The target was an HPF/RaiA family ribosome-associated protein from Bacteroidota.

Target sequence: MKIQFNTDKTIIGDERHEDFFTSQIATELDRFQSHISRIEAHLSDENGKKKGIGDMRCLLEARIEGKQPIAVSFQANTMEQAVSGALEKLKASLNTIIGHMQNH

Starting nanobody, numbered sequentially along the chain: QVQLQESGGGLVQAGGSLRLSCTTSGLKFRIYVMSWFRQAPGEEREFVGAIFGGRGSTDYADSVKGRFTISRDNAKNTFYLQMNSLKTEDTAVYYCAATSGLDYDDPDAYDYWGQGTQVTVSS

Predicted complex (target, then binder):
Amino acid sequence: MKIQFNTDKTIIGDERHEDFFTSQIATELDRFQSHISRIEAHLSDENGKKKGIGDMRCLLEARIEGKQPIAVSFQANTMEQAVSGALEKLKASLNTIIGHMQNH
Amino acid sequence: QVQLQESGGGLVQAGGSLRLSCTTSGLKFRIYVMSWFRQAPGEEREFVGAIFGGRGSTDYADSVKGRFTISRDNAKNTFYLQMNSLKTEDTAVYYCAATSGLDYDDPDAYDYWGQGTQVTVSS
């Protein structure tokens, strides 16, 4: 499973942010790793010019072997919450898809 | 339950070296940022450095860059602080800590702390 993590230019990100979030994604999706060829993650600031409430959005796209890609997104106040929320949505979709395959 | 325990503190002469260990249990390094903080008498806890759980990216306070190095041994559930070229101003109680967030230089962001180990640097 290959993981690509990207941020838009309005977010201060560095190698440590990529290290942190790539590890989170890999750990949370480990049990699906035999079914997923690639995860693309995009983190963006929906309110980059506004002060006050930060609107972070995480978009996750999973490329599943033999299936159409799944894409989910989640918006939250922090980068951590946006990634965690998107991961929960993706895991729910993957549980359904993988569960149907294994339950005959 | 998560537990952290520091060891390796002691008395050392200025210019000397010391290695601290933080042994952990109940914690998966991969999803945490592991850090060292220090506290001198009458001061607030000061960030020393951090190591990320994934690829092992590190960050250090300016006051220790080039003298201190953080490393880890996943097989032993242990991470280390190698302190070289020690100065009297490095005298403090050293704490290891873990967080699952990105505010790793803020002590208020940490959920798990060790008990501390005393490092004393004599002139």

All structures and outcomes described here came from computation, and none was measured experimentally.

Provided I31L and F52Y were both present, the binder's predicted hold on the target stayed about the same. In CDR1, Ile31 had rested on target Thr27, and leucine also reached Gln24 and Glu28. In CDR2, Tyr52 kept the phenylalanine's packing against target Arg16 and Phe20 but lost Asp19. The binder's Arg30 gained a backbone hydrogen bond, while Gly56, Ser57 and Asp59 each lost a contact. Gains and losses may have cancelled, and the starting design remained the incumbent.

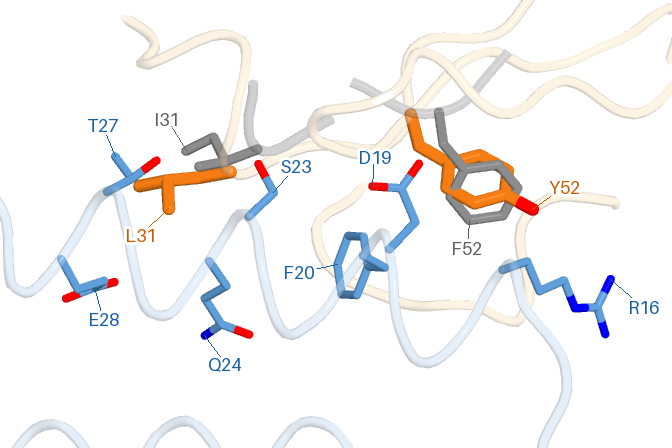
F52Y and I31L near target Arg16, Phe20, Gln24, Thr27 and Glu28, with old side chains in gray, new ones in orange and target residues in blue. In every panel, a dashed line is a polar contact in that particular model; a bond that most other predictions lack is treated as absent in the text.

The variant carrying K28T and R30G was predicted to be roughly equivalent to the incumbent and was not kept. Both CDR1 positions had been peripheral. Thr28 only grazed target Thr27, while Gly30 formed a backbone hydrogen bond to target Ser23, suggesting that neither long, basic side chain had contributed much.

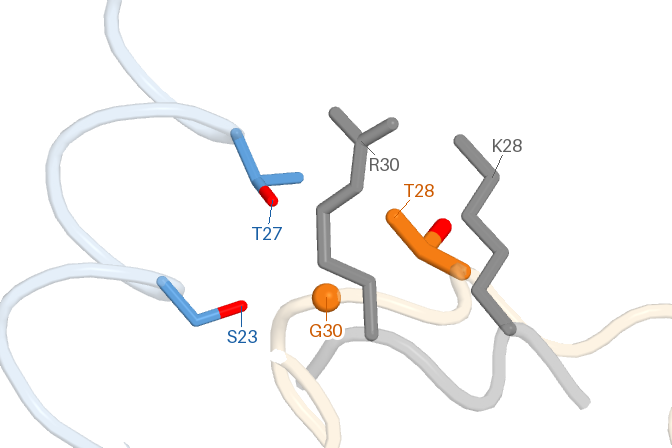
R30G and K28T beside target Ser23 and Thr27.

I31N with L102W was unfavorable for predicted binding, and the variant could not be placed reliably. In the incumbent, CDR3 residue Leu102 lay against target His17, Phe20, Phe21 and Glu80, with a backbone hydrogen bond to Glu80. Tryptophan may have been too bulky there, although asparagine also removed a nonpolar surface facing target Thr27.

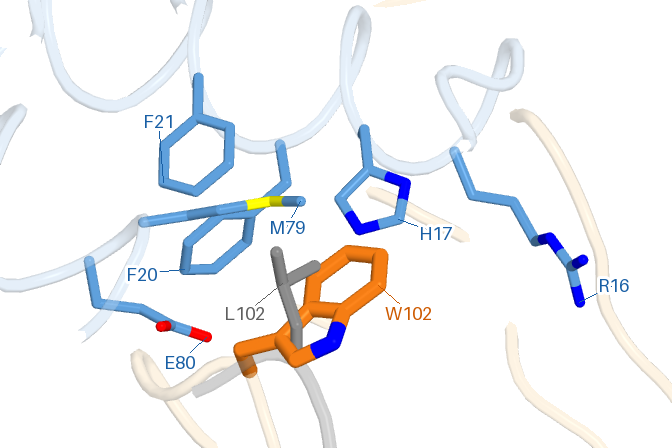
L102W among target His17, Phe20, Phe21 and Glu80.

With G54K, G101M and L102I, the predicted hold loosened and the binding geometry became uncertain. The binder's Gly54 had hydrogen-bonded through its backbone to target Asp19, and Gly101 had brushed Phe20 and Glu80. Isoleucine branches closer to the backbone than leucine and may have fitted poorly at 102, but the three effects could not be separated.

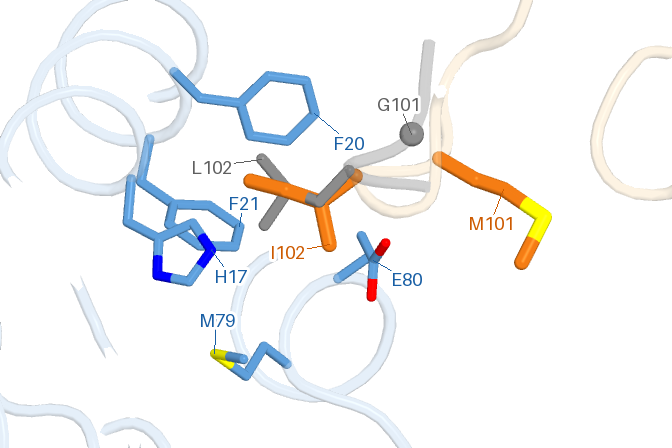
L102I and G101M near target His17, Phe20, Phe21 and Glu80.

Against the incumbent, F52M with S100H was predicted to be weaker, and no dependable pose emerged. The binder's Phe52 had covered target Arg16, Asp19 and Phe20, whereas Ser100 had scarcely met Phe20. Flexible methionine may have been a poor substitute for a flat ring on that surface.

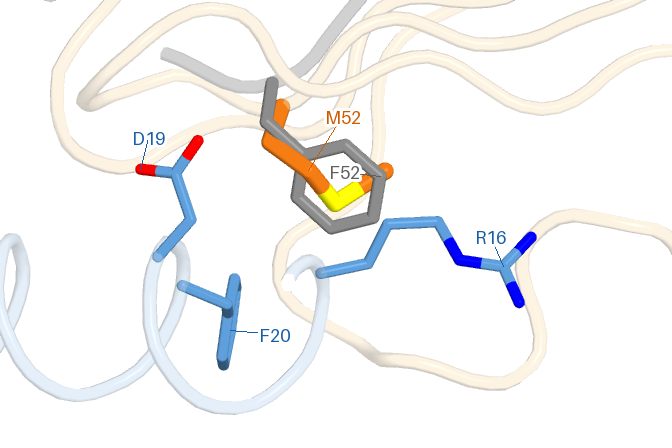
F52M facing target Arg16, Asp19 and Phe20.

G54N with R55N was strongly unfavorable for predicted binding, leaving the binder's position unresolved. Both original CDR2 residues had made backbone hydrogen bonds to target Asp19, and Arg55 had also packed against it. The replacements removed a positive charge beside that acid and may have altered the turn.

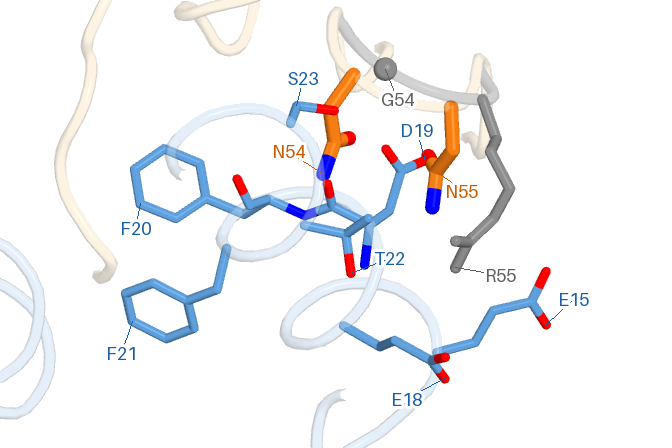
R55N and G54N near target Glu15, Asp19 and Ser23, with the variant laid onto the earlier design's pose.

When D59E accompanied L102I, the predicted hold loosened greatly and no reliable complex was obtained. The binder's Asp59 had formed a salt bridge with target Arg16. Glutamate preserves the charge but extends its reach, and isoleucine changes shape but not size, so either site may have required a precise fit.

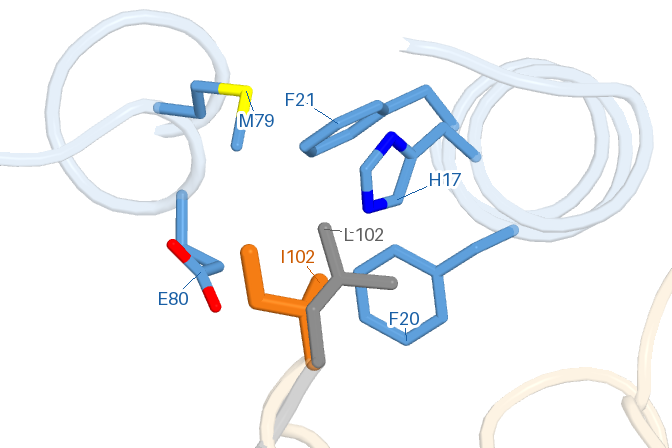
L102I near target His17, Phe20, Phe21 and Glu80, superposed on the earlier design's pose.

Relative to the incumbent, the combination of I31R, V33A and L102S was predicted to be weaker, with an uncertain pose. The binder's Val33 and Leu102 had both lain against target Phe20, so shortening them probably left that ring less covered. Arginine also put a charge where Ile31 had met target Thr27.

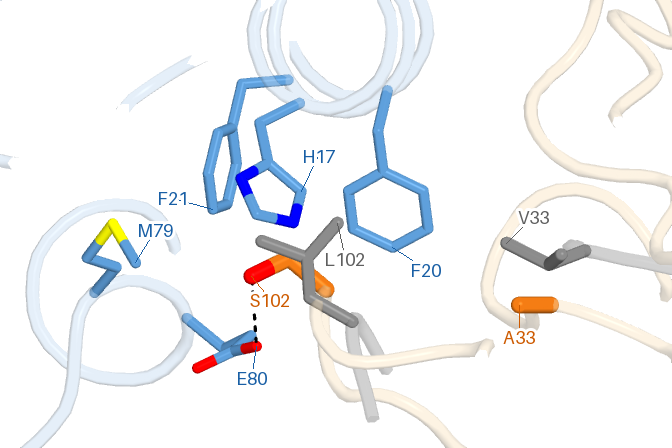
L102S and V33A near target His17, Phe20 and Phe21.

G54P with R55S was highly unfavorable for predicted binding and gave no trustworthy placement. Proline restricts the backbone and lacks an amide hydrogen, which could have disrupted the turn's hydrogen bonds to target Asp19. Serine offered neither the length nor the charge of the binder's Arg55.

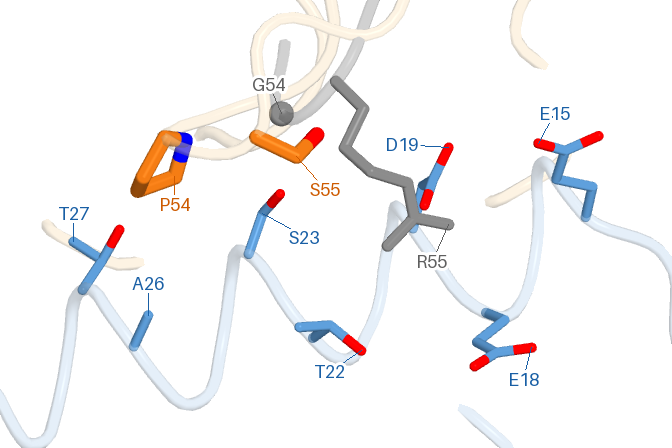
R55S and G54P near target Glu15, Asp19 and Ser23.

Provided R30G, S57T and D105E were present, the predicted hold tightened, and this variant became the incumbent. The binder's Gly30 again bonded through its backbone to target Ser23. Thr57 retained serine's hydrogen bonds to target Asp19 and its packing on Arg16 and Asp19, and also reached Glu15. Position 105 made no lasting contact with either side chain. Because R30G had appeared in a neutral variant, threonine's added methyl group was a plausible, though unisolated, source of the gain.

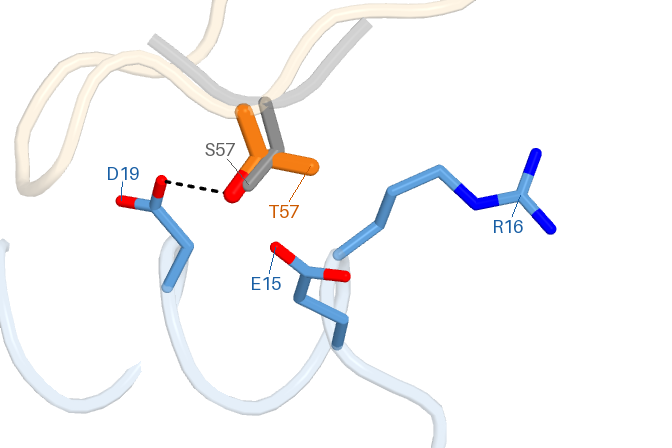
S57T beside target Glu15, Arg16 and Asp19.

Compared with the new incumbent, K28P with Y104K was predicted to be much weaker, and its pose was poorly defined. CDR3 residue Tyr104 had hydrogen-bonded to target Arg16, so lysine would have brought like charges together. Lys28 had only skimmed target Thr27, but proline could have distorted CDR1.

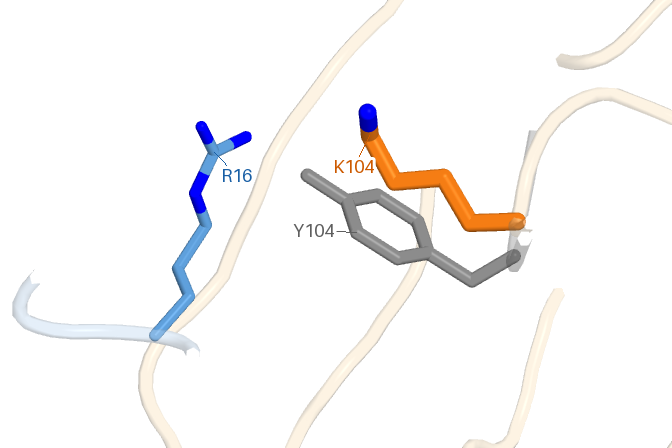
Y104K beside target Arg16.

Together, G53H, T57A and D59E were very unfavorable for predicted binding, and the binder could not be positioned with confidence. Alanine removed the hydroxyl with which Thr57 had bonded to target Asp19, and glutamate lengthened the salt-bridge partner of target Arg16. Histidine may have crowded the spot where Gly53 had lightly touched target Asp19 and Ser23.

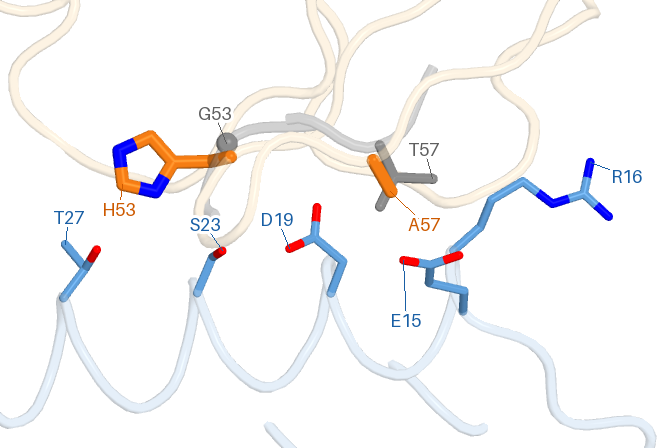
T57A and G53H near target Arg16, Asp19 and Ser23.

With G54T and G101M, the predicted hold tightened, and both were carried forward. The binder's Met101 packed against target Glu80, which glycine had hardly reached. Thr54 kept the backbone hydrogen bond to target Asp19 but lost one that Gly54 had by then made to Ser23. The binder's Phe52 and Gly56 also lost contacts with Asp19, and Thr57 with Glu15. The added CDR3 packing may have helped, but the contacts did not fully explain the gain.

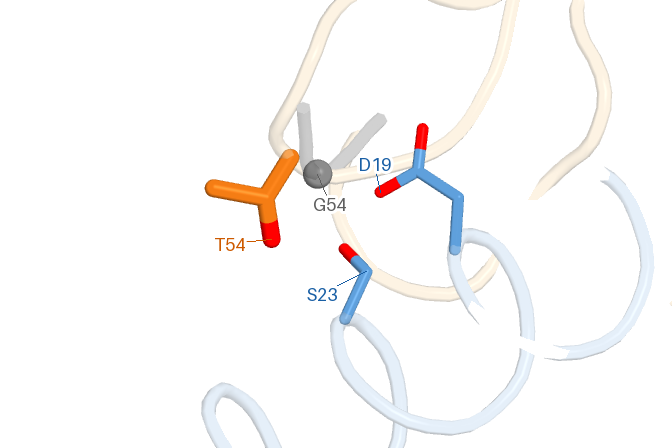
G54T beside target Asp19 and Ser23.

Set against the incumbent, F52L with D59T was predicted to be far weaker and yielded no convincing pose. The binder lost both the ring lying on target Arg16 and Phe20 and the carboxylate paired with Arg16, probably depriving that arginine of two complementary partners at once.

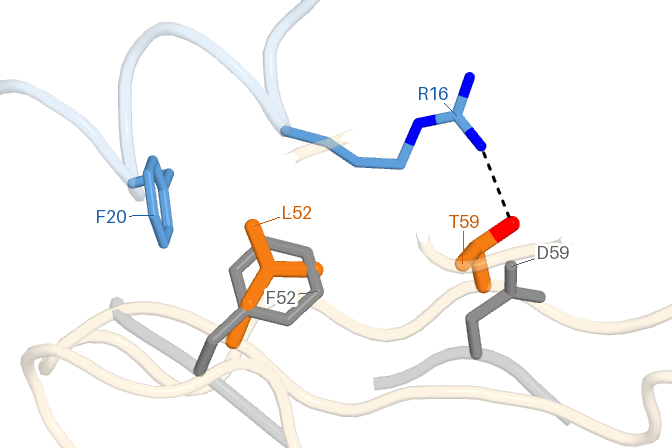
F52L and D59T near target Arg16 and Phe20.

D59K with D103E was unfavorable for predicted binding. The binder's Lys59 still packed against target Arg16, but like charges had replaced the salt bridge, a likely cause of the decline. Glu103 lost aspartate's faint contact with target Glu80. Elsewhere, the binder's Arg55 lost a hydrogen bond to the Glu15 backbone, Thr57 left Arg16, and Leu102 left Phe21.

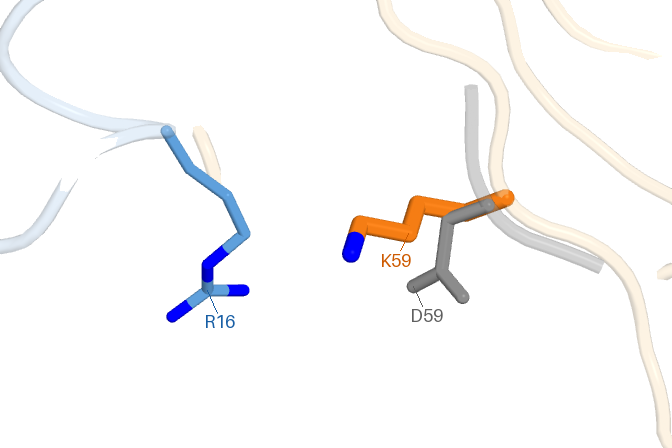
D59K beside target Arg16.

When G53S and D103I were present, the predicted hold loosened sharply and the pose became unreliable. The binder's Gly53 had sat just off target Asp19, Phe20 and Ser23, perhaps with no room for a side chain. Asp103 had only brushed target Glu80, so any effect of isoleucine may have arisen through the shape of CDR3.

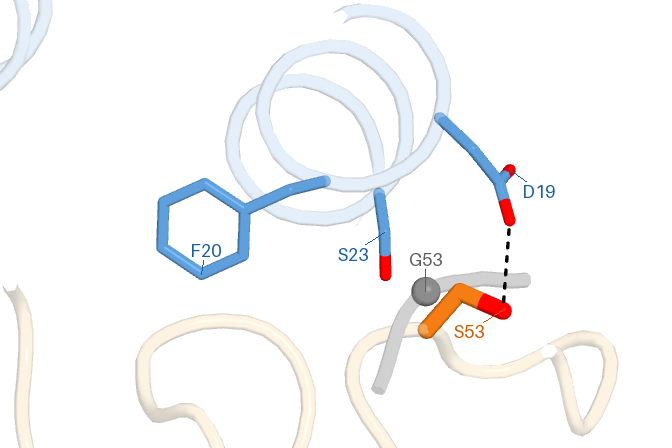
G53S near target Asp19, Phe20 and Ser23.

Beside the incumbent, the variant with Y32F and Y104F was predicted to be much weaker. Each replacement removed only a hydroxyl. The binder's Phe104 could no longer hydrogen-bond to target Arg16 and merely grazed it, while Phe32 lost tyrosine's marginal contact with target Phe20. The binder's Arg55 also lost its bond to the Glu15 backbone. The hydroxyl at 104 seemed the likelier cause, although it was not tested alone.

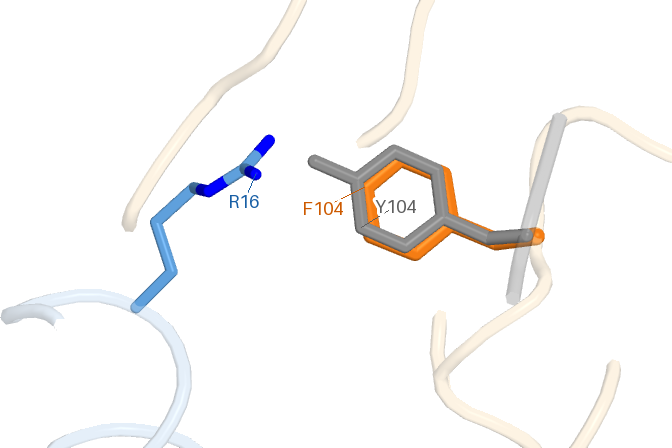
Y104F beside target Arg16.

I31L with M101R was favorable for predicted binding, and the variant became the incumbent. The binder's Leu31 added target Glu28 to isoleucine's contacts with Gln24 and Thr27. Arg101 touched target Glu80 less than methionine had, but Leu102 regained packing there. Arginine's charge may have suited this acidic area, although no salt bridge appeared. I31L had earlier been neutral alongside F52Y, so the credit remained uncertain.

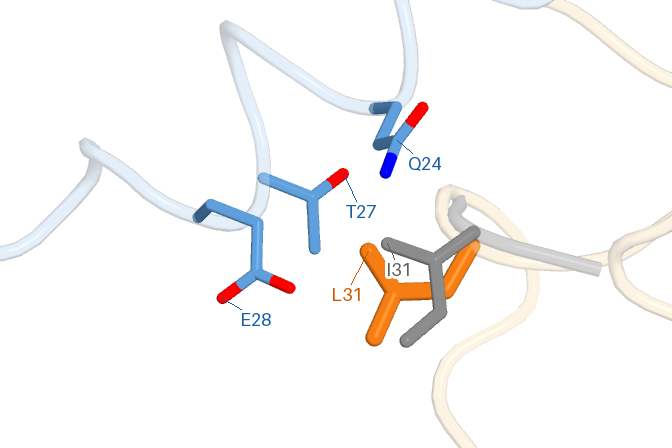
I31L against target Gln24, Thr27 and Glu28.

With L31M, R55K and S100F, the predicted hold loosened markedly. The binder's Met31 kept leucine's contacts, and Phe100, like serine, only skimmed target Phe20 and Glu80. Lys55 retained the contacts with target Asp19 but lost arginine's hydrogen bond to the Glu15 backbone. That loss may have contributed, but did not clearly account for so large a decline.

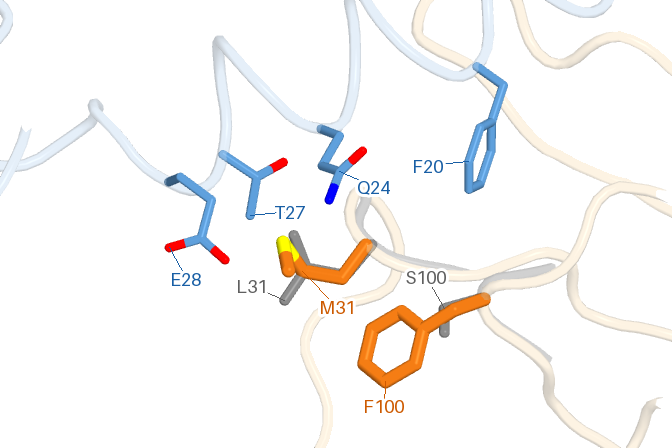
L31M and S100F near target Phe20, Gln24, Thr27 and Glu28.

The best design overall carried R30G, I31L, G54T, S57T, G101R and D105E. It was predicted to bind far better than the starting nanobody, with moderate confidence in the modelled interface.

Final sequence: QVQLQESGGGLVQAGGSLRLSCTTSGLKFGLYVMSWFRQAPGEEREFVGAIFGTRGTTDYADSVKGRFTISRDNAKNTFYLQMNSLKTEDTAVYYCAATSRLDYEDPDAYDYWGQGTQVTVSS

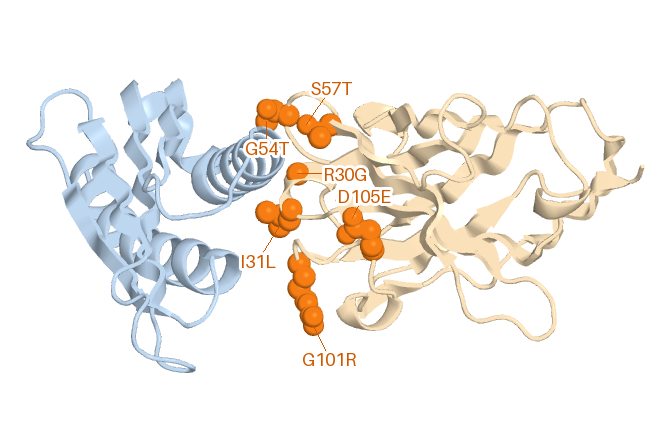
The whole final complex, with the target in pale blue, the binder in pale orange and side chains that differ from the start as orange spheres.

The predictions favored a binder that met a helical surface centered on target Arg16, Asp19 and Phe20, although paired and triple replacements left individual contributions inferred. Target Phe20 was best covered by the binder's Val33, an aromatic ring at 52 and leucine at 102, which also reached His17, Phe21 and Glu80. Target Arg16 was best matched by aspartate at 59 and a tyrosine hydroxyl at 104. Target Asp19 took hydrogen bonds from the binder's Thr54, Arg55 and Thr57, with Arg55 also reaching the Glu15 backbone. At the edge, the binder's Gly30 bonded to target Ser23, and Leu31 covered Gln24, Thr27 and Glu28.

The predictions disfavored variants that placed lysine near target Arg16, added a side chain at binder position 53, removed the ring at 52, or replaced Arg55, Asp59, Leu102 or Tyr104, even conservatively. The binder's Asp103 remained close to the like charge of target Glu80, but neither variant that replaced it improved predicted binding.